Nanobody variants against an Smr domain-containing protein

The target is an Smr domain-containing protein from the Bacteroidota/Chlorobiota group.

Target sequence: MPGPKIKDDGSMVTLDLHGLRVDDAIEVTYDTLRLAQDRGRASLKVIHGSSTSGAGRRTIKSALYRLLDRGMLVGGHVHVMKQRSYFTLSLDLTASTDPTPIRLLDVW

Starting nanobody sequence: EVQLVESGGGLVQPGGSLTLSCAASGFPVIFVSMAWYRQAPGKKRELVAAIAISGDTEYMDSVKGRFTISRDNAKNSVYLQMNSLRAEDTAVYYCARYRRARDLAESWGQGTLVTVSS

Structure prediction before any mutation:
């Protein structure tokens, strides 16, 4: 079973969730967000696909957007840029930056 | 820092009921799968019940219909309602974060003892 794909250039973390079960996508997004904040990254890009429903079932996009809209993933002051198949979070600056790249095994 | 604190254990008669609580700190329970495990003396720790992020639940066969796992996001807590208790339910019960993708418990509380005895 392939997991998510992750890239970390020291400033932006990109997390690709295609193919995951919705619950797994939510969990890895939360863990990646926390680690991106802890390591002082400027932004997190979350690629989720464009589908919002299928026969009344949740999709990765719809589940994540529900959490974003309710302020449950990030506070209301965090800038969220939503696109058709991804969103980007502008993360708060921290006093410390850890250059260690975030790897898949850190969050999966 | 991540902490899980179990409570609610005690001595109960067969056929009785108990509610176990697990207070979590350091992470919101809504973003993770959570589980209750138990360990009787001389036995391996076994999965009793789990609750997924979606709210979907699963139970070991011997507790289905008697035990109910639930969570309360406002209190950041997970519960195990145990009804129709039997002597074989006697164990230390542990709350854990459950990594569903790896089928692996991570982070444990100290446990709470449940004794079912006449």

All structures and binding outcomes here are computed predictions, with no measurements behind them.

The first trial is R99P in the nanobody's CDR3, with each chain numbered sequentially. Arg99 forms salt bridges with the target's Glu27 and Asp31. R99P is predicted to be a worse binder, so the starting design remains the current lead. The variant cannot be placed reliably on the target, but proline removes a positive charge facing two acids and restricts the loop backbone, and either could matter.

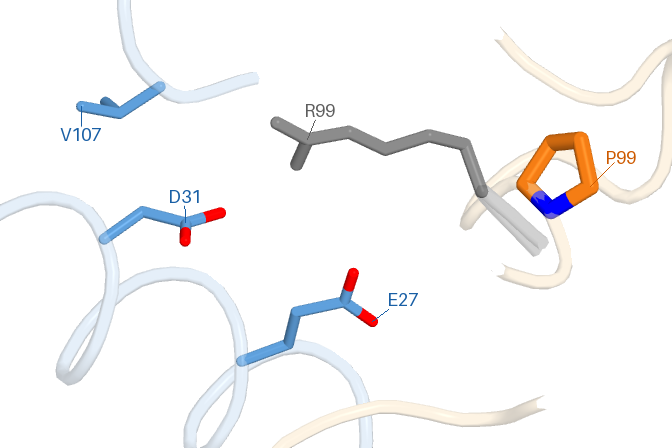
R99P, with the old side chain in gray, the new one in orange, and target Glu27, Asp31 and Val107 in blue. Throughout, dashed lines are the polar contacts of just the one model drawn; a bond that most other predictions lack is treated as absent in the text.

F31S+S33D changes CDR1, where Phe31 rests against target Tyr30, Leu67, Met72 and Leu73, and Ser33 just grazes target Glu27. The predicted interaction suffers badly, and no dependable complex emerges. Serine probably leaves the hydrophobic patch uncovered, while aspartate brings a negative charge toward an acid, though the two effects cannot be separated.

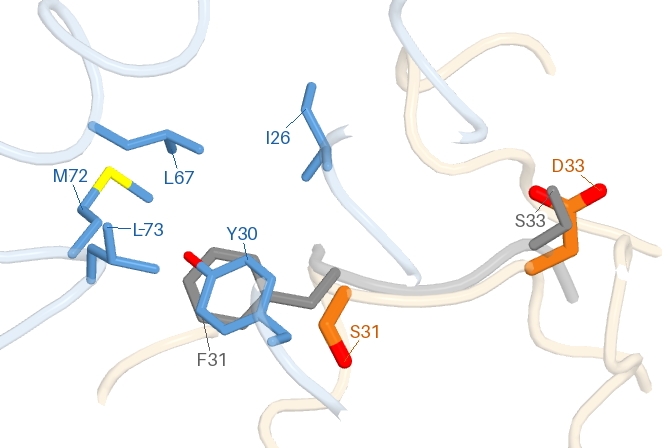
F31S+S33D with target Ile26, Tyr30, Leu67, Met72 and Leu73.

R99T+R102I replaces two CDR3 arginines. Arg99 pairs with target Glu27 and Asp31, while Arg102 lies against target Trp108 and hydrogen bonds to its backbone. From what the model says, the pair likely diminishes binding a great deal. The new contacts are uncertain, but short, neutral side chains would be expected to lack the reach and charge these interactions use.

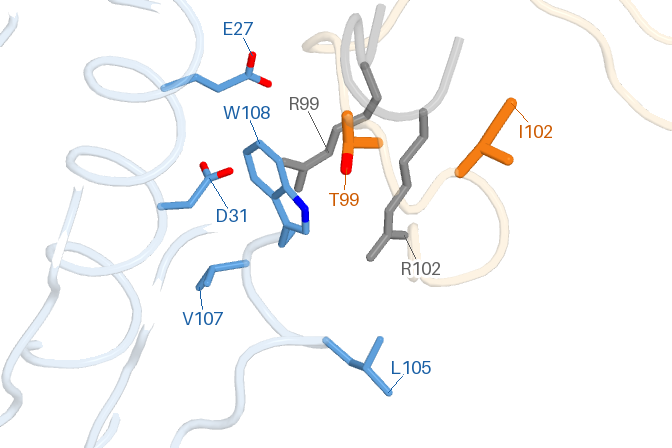
R99T+R102I with target Glu27, Asp31, Leu105, Val107 and Trp108.

F31L+I53K alters Phe31, on the target's hydrophobic patch, and CDR2's Ile53, which sits against target Asp23, Ile26 and Glu27. With these mutations, affinity is expected to decrease sharply. The model settles on no clear arrangement. Leucine covers less surface, and lysine may pack poorly beside target Ile26 despite the nearby acids, but neither can be blamed individually.

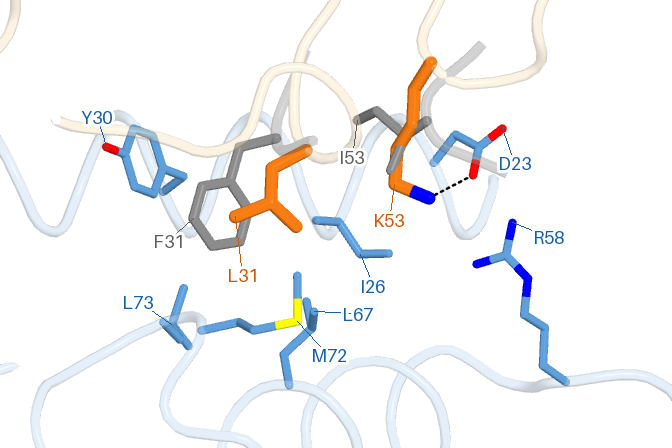
F31L+I53K with target Asp23, Ile26, Tyr30, Arg58, Leu67, Met72 and Leu73.

F31Y adds a hydroxyl to the ring that touches target Tyr30, Leu67, Met72 and Leu73. Here, predicted binding suffers. Without a trustworthy structure, I can only infer that a longer ring with a polar tip is awkward among these largely nonpolar neighbors.

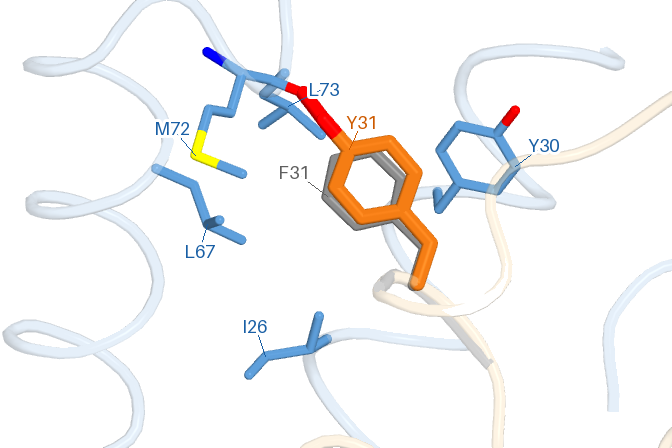
F31Y with target Ile26, Tyr30, Leu67, Met72 and Leu73.

F31E+S33N replaces the same ring along with Ser33, at the edge of target Glu27. The result is a much worse binder in the prediction, with no well-defined placement. Burying a carboxylate against hydrophobic side chains is costly and offers a plausible reason, although the asparagine may contribute.

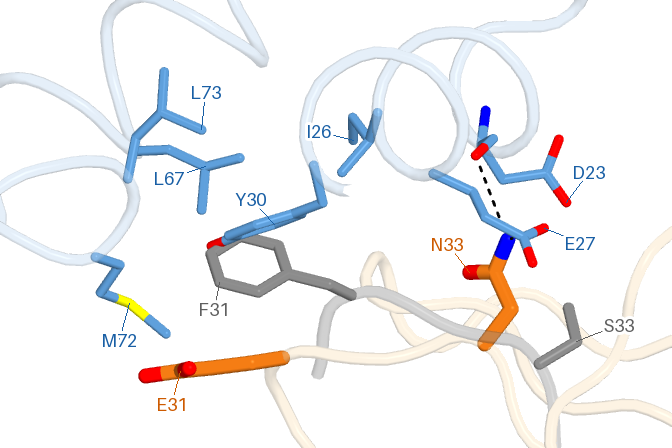
F31E+S33N with target Asp23, Ile26, Glu27, Tyr30, Leu67, Met72 and Leu73.

I53M exchanges the branched side chain lying on target Asp23, Ile26 and Glu27 for a longer, unbranched one. The modelled interaction suffers. Where the methionine sits is unclear, but hydrophobicity alone seems insufficient, and this stretch of target helix may prefer something compact.

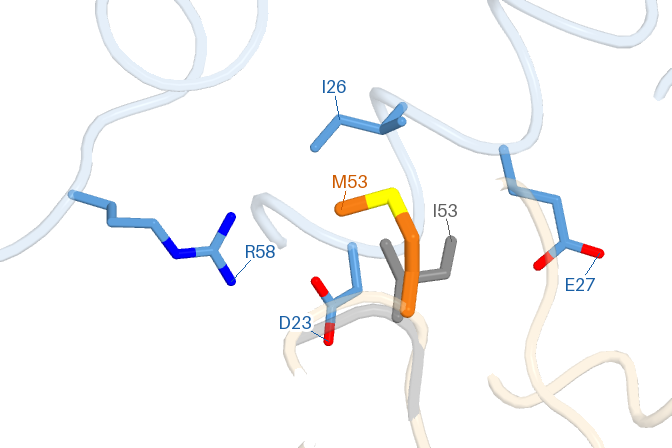
I53M with target Asp23, Ile26, Glu27 and Arg58.

R100Y+R102D returns to CDR3. Arg100 touches target Arg21 despite their like charges, and Arg102 holds target Trp108. According to the model, the pair likely diminishes binding severely. No reliable contacts can be read. Any relief of repulsion at position 100 may be outweighed by losing the hold on the tryptophan, or the tyrosine may itself fit poorly.

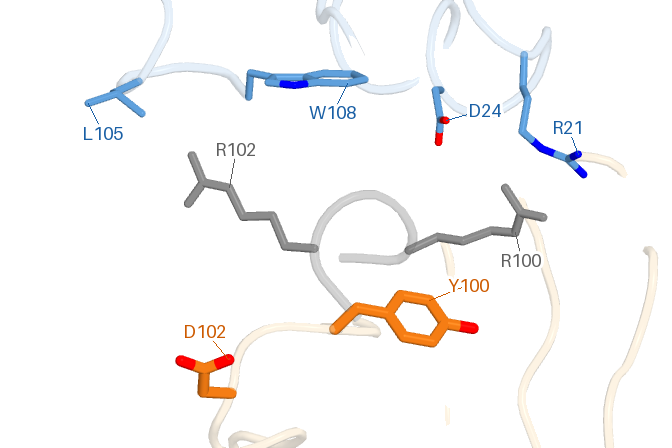
R100Y+R102D laid onto the earlier design's pose, with target Arg21, Asp24, Leu105 and Trp108.

I53K+R100Y changes Ile53, on the target helix around Ile26, and Arg100, beside target Arg21. Computed affinity drops steeply, and the variant's position is again unresolved. Each mutation has now appeared in two unfavorable pairs without being tested alone, so the cause is ambiguous. The starting design is still the current lead.

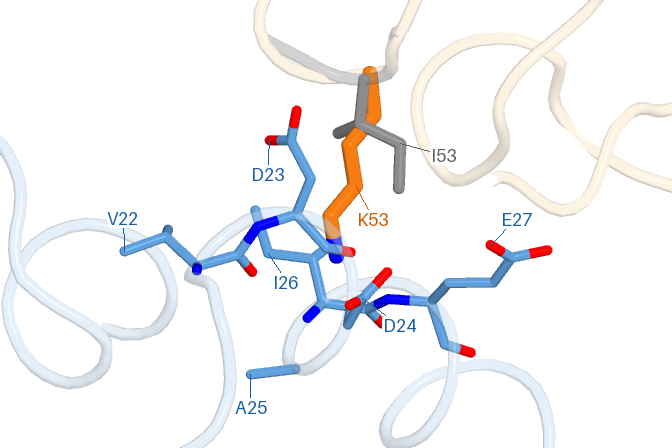
I53K, with the variant laid onto the earlier design's pose, beside target Val22, Asp23, Asp24, Ala25, Ile26 and Glu27.

V32I adds a carbon to a CDR1 residue that only brushes target Glu27. Predicted binding improves, and this variant becomes the current lead. Ile32 makes the same glancing contact, so the contacts do not explain the gain. The extra bulk might help support the loop in a useful shape.

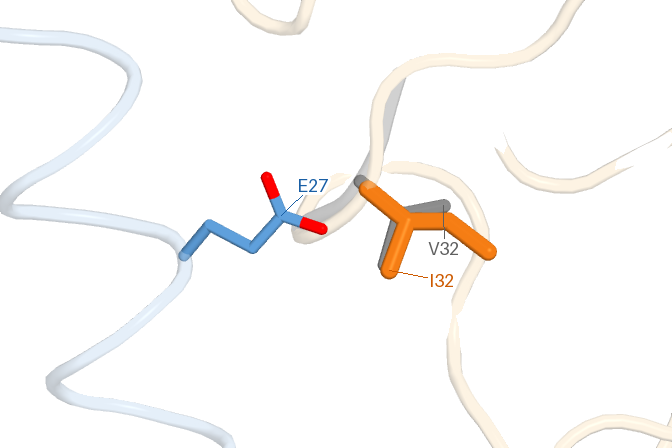
V32I with target Glu27.

I53P puts a ring in place of the isoleucine that meets target Asp23, Ile26 and Glu27. The prediction is essentially no change in binding, and the mutation is set aside. Pro53 keeps the contacts with Asp23 and Ile26. Binder Ser33 gains a hydrogen bond to target Glu27, and binder Ala52 settles against target Asp23. However, binder Asp56 also approaches that aspartate, and binder Gly26 loses its backbone hydrogen bond to target Arg34, so gains and costs may cancel.

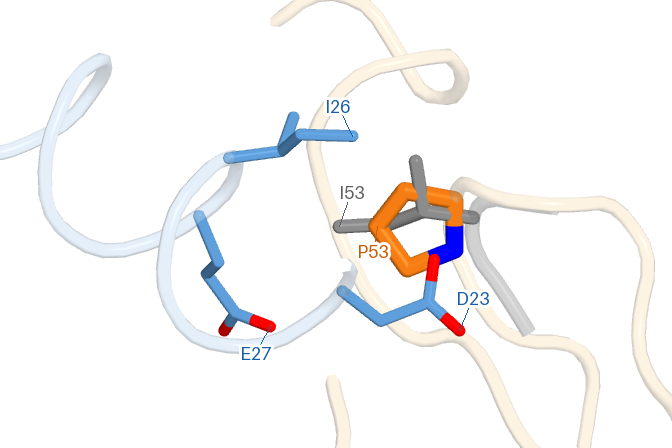
I53P with target Asp23, Ile26 and Glu27.

A52E introduces an acid into CDR2, where Ala52 scarcely reaches target Asp23. The predicted interaction is about unaffected, and the current lead stays. Glu52 forms a salt bridge with target Arg21 but also lies near the negative Asp23, while binder Ile30 and Phe31 lose contact with target Met72. These costs plausibly offset the bridge.

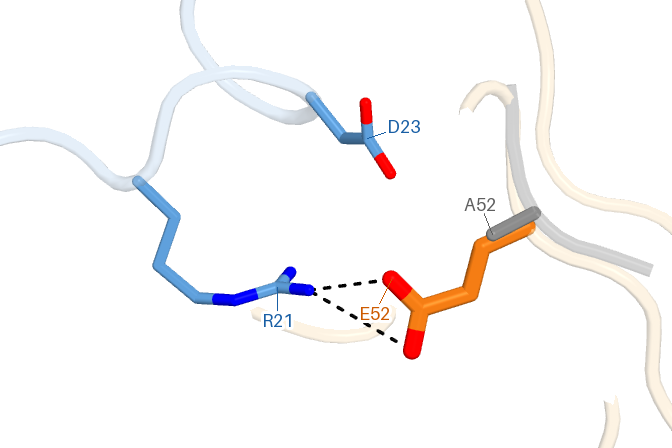
A52E with target Arg21 and Asp23.

F31L+Y98E spans CDR1 and CDR3. In the current lead, Phe31 contacts target Ile26 as well as Tyr30, Leu67, Met72 and Leu73, and Tyr98 skims target Glu27. The model suggests that this pair diminishes binding. Leu31 retains only Tyr30 and Leu67, and Glu98 finds no steady partner. Binder Ser33 gains a backbone hydrogen bond to target Glu27, but binder Ala101 leaves target Trp108. Reduced packing in either loop could be responsible.

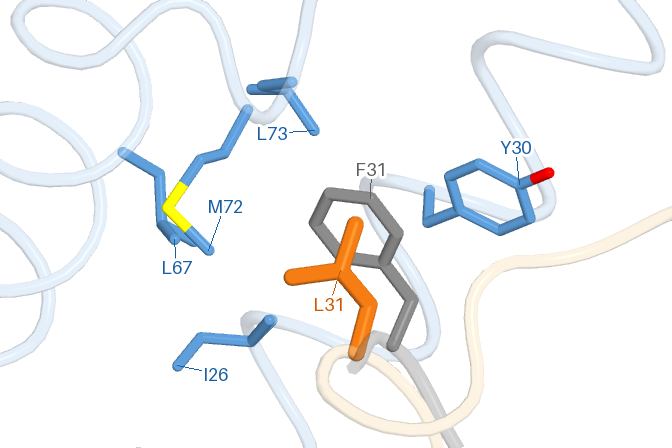
F31L with target Ile26, Tyr30, Leu67, Met72 and Leu73.

S33R places a long, positive side chain where serine lightly touches target Glu27. With this mutation, affinity is expected to decrease. Arg33 does form salt bridges with target Asp24 and Glu27, so the contacts alone do not account for the result. Desolvating and accommodating an arginine here may cost more than the bridges return.

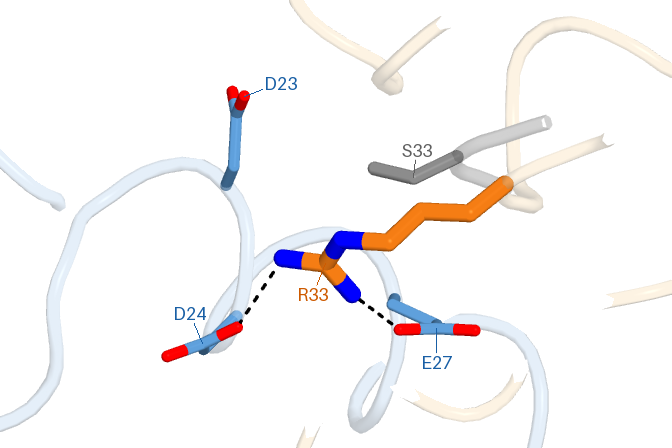
S33R with target Asp23, Asp24 and Glu27.

I32V+A52E restores the original valine and adds the CDR2 glutamate, replacing residues in marginal contact with target Glu27 and Asp23, respectively. Modelled binding suffers. Val32 rests against Glu27, Glu52 again bridges to target Arg21 while close to Asp23, and binder Phe27 loses target Tyr30. Since A52E alone is neutral, the comparison points to the valine and supports keeping Ile32.

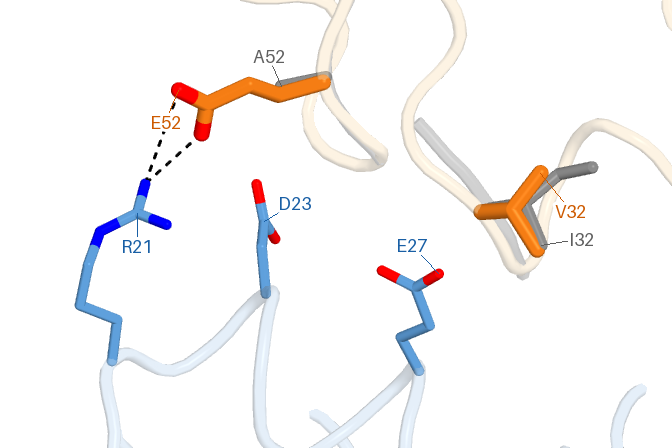
I32V+A52E with target Arg21, Asp23 and Glu27.

F31L+I53P changes both Phe31, spread across the target's hydrophobic patch, and Ile53, against target Asp23, Ile26 and Glu27. This is predicted to be a far better binder, and it becomes the current lead, with V32I retained. Leu31 contacts target Ile26, Tyr30 and Leu67, while Pro53 keeps the isoleucine's partners. Binder Ser33 now hydrogen bonds to target Glu27 through both backbone and side chain, as binder Arg97 and Arg99 give up their bridges to it. Binder Ala52 also meets target Asp23.

I53P alone is neutral, and F31L fares poorly in its other pairings, so the benefit may depend on the combination. My reading is that two smaller side chains let CDR1 and CDR2 seat more closely on the target helix.

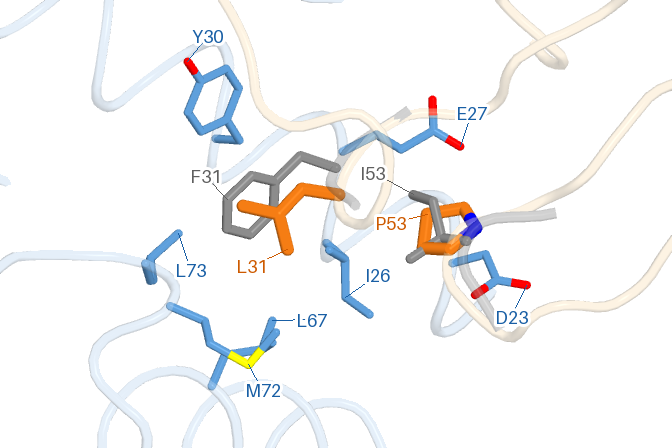
F31L+I53P with target Asp23, Ile26, Glu27, Tyr30, Leu67, Met72 and Leu73.

R99N shortens an arginine that now bridges to target Asp31, hydrogen bonds to the backbone of target Val107 and leans on target Trp108. The computed interaction suffers. Asn99 keeps only a faint contact with the tryptophan, presumably lacking the length and charge to serve the other partners.

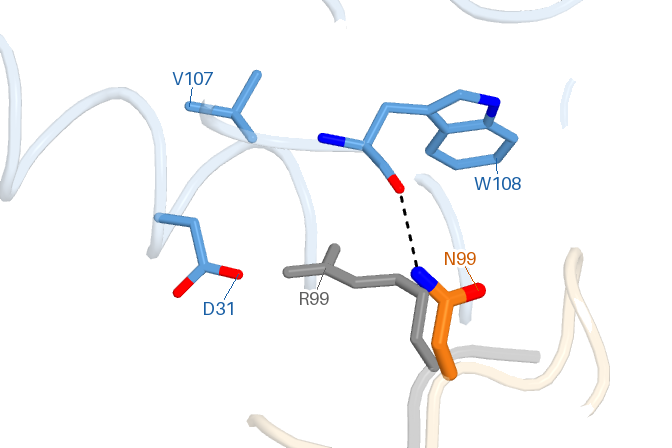
R99N with target Asp31, Val107 and Trp108.

R97A trims away the other CDR3 side chain that forms a salt bridge with target Asp31. By the model's account, it likely diminishes binding greatly, and the current lead stands. No convincing complex remains. So large an effect from one mutation suggests that Arg97 anchors the interface, perhaps also by supporting the shape of CDR3.

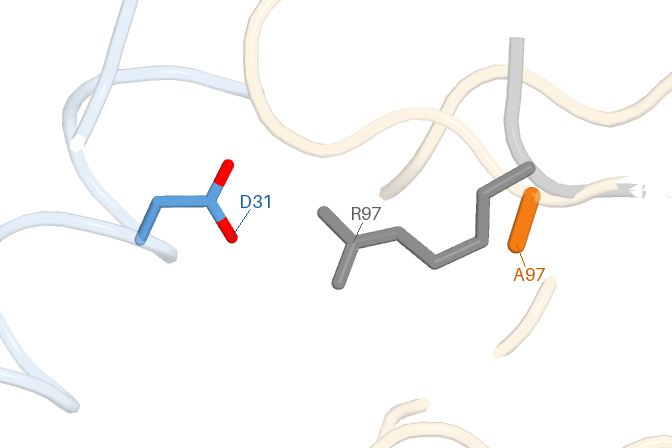
R97A laid onto the earlier design's pose, with target Asp31.

A52E+S54R changes two CDR2 residues at target Asp23: Ala52 lies against it, and Ser54 hydrogen bonds to it through backbone and side chain. With this pair, affinity is expected to increase, and the variant becomes the current lead. Glu52 bridges to target Arg21 while touching the like-charged Asp23. Arg54 keeps the backbone bond to Asp23, adds a salt bridge to it, hydrogen bonds with target Arg57, and lies along target Val22, Asp23, Ile26 and Arg57. The arginine may both extend the interface and temper the repulsion between the acids. A52E is neutral on an earlier lead, but neither mutation is tested alone on this one, so the credit belongs to the pair.

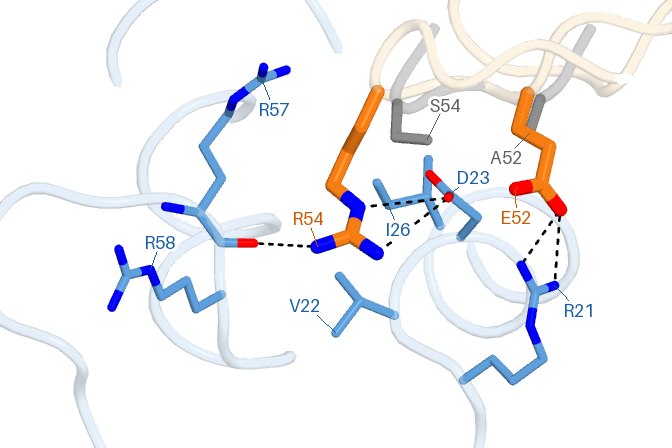
A52E+S54R with target Arg21, Val22, Asp23, Ile26, Arg57 and Arg58.

The best design overall is F31L+V32I+A52E+I53P+S54R. It is predicted to bind far better than the start, with a confidently modelled interface.

Final sequence: EVQLVESGGGLVQPGGSLTLSCAASGFPVILISMAWYRQAPGKKRELVAAIEPRGDTEYMDSVKGRFTISRDNAKNSVYLQMNSLRAEDTAVYYCARYRRARDLAESWGQGTLVTVSS

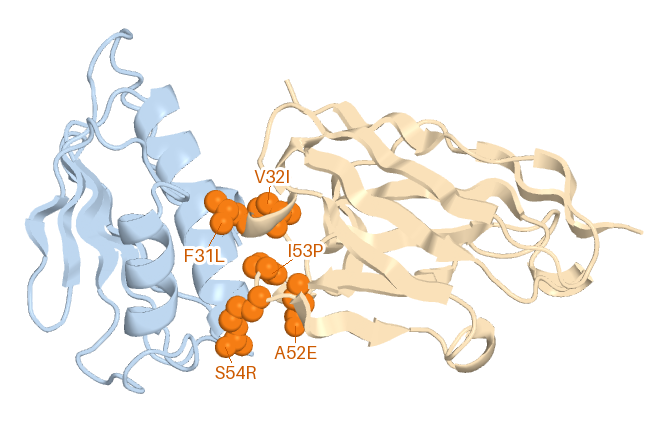
The whole final complex, with the target in pale blue, the binder in pale orange and the side chains that differ from the start as orange spheres.

The predictions favor a binder that covers the target's hydrophobic patch and fits closely along the acidic helix beside it. In CDR1, that means a nonpolar residue at position 31 facing target Ile26, Tyr30 and Leu67, isoleucine over valine at 32, and a small hydrogen-bonding serine at 33 for target Glu27. Leu31 does best together with a compact proline at 53. Around that proline, the favored pair is Glu52 and Arg54, complementing target Arg21 and Asp23.

In CDR3, the predictions favor arginines at 97 and 99 for target Asp31, and probably at 102 for target Trp108, although that position is only changed in pairs. They disfavor shortening these arginines, along with variants carrying polar residues at 31, long flexible ones at 53 or arginine at 33. An added salt bridge does not by itself raise predicted affinity on this surface, where the value of a charge appears to depend on how well it and its neighbors fit.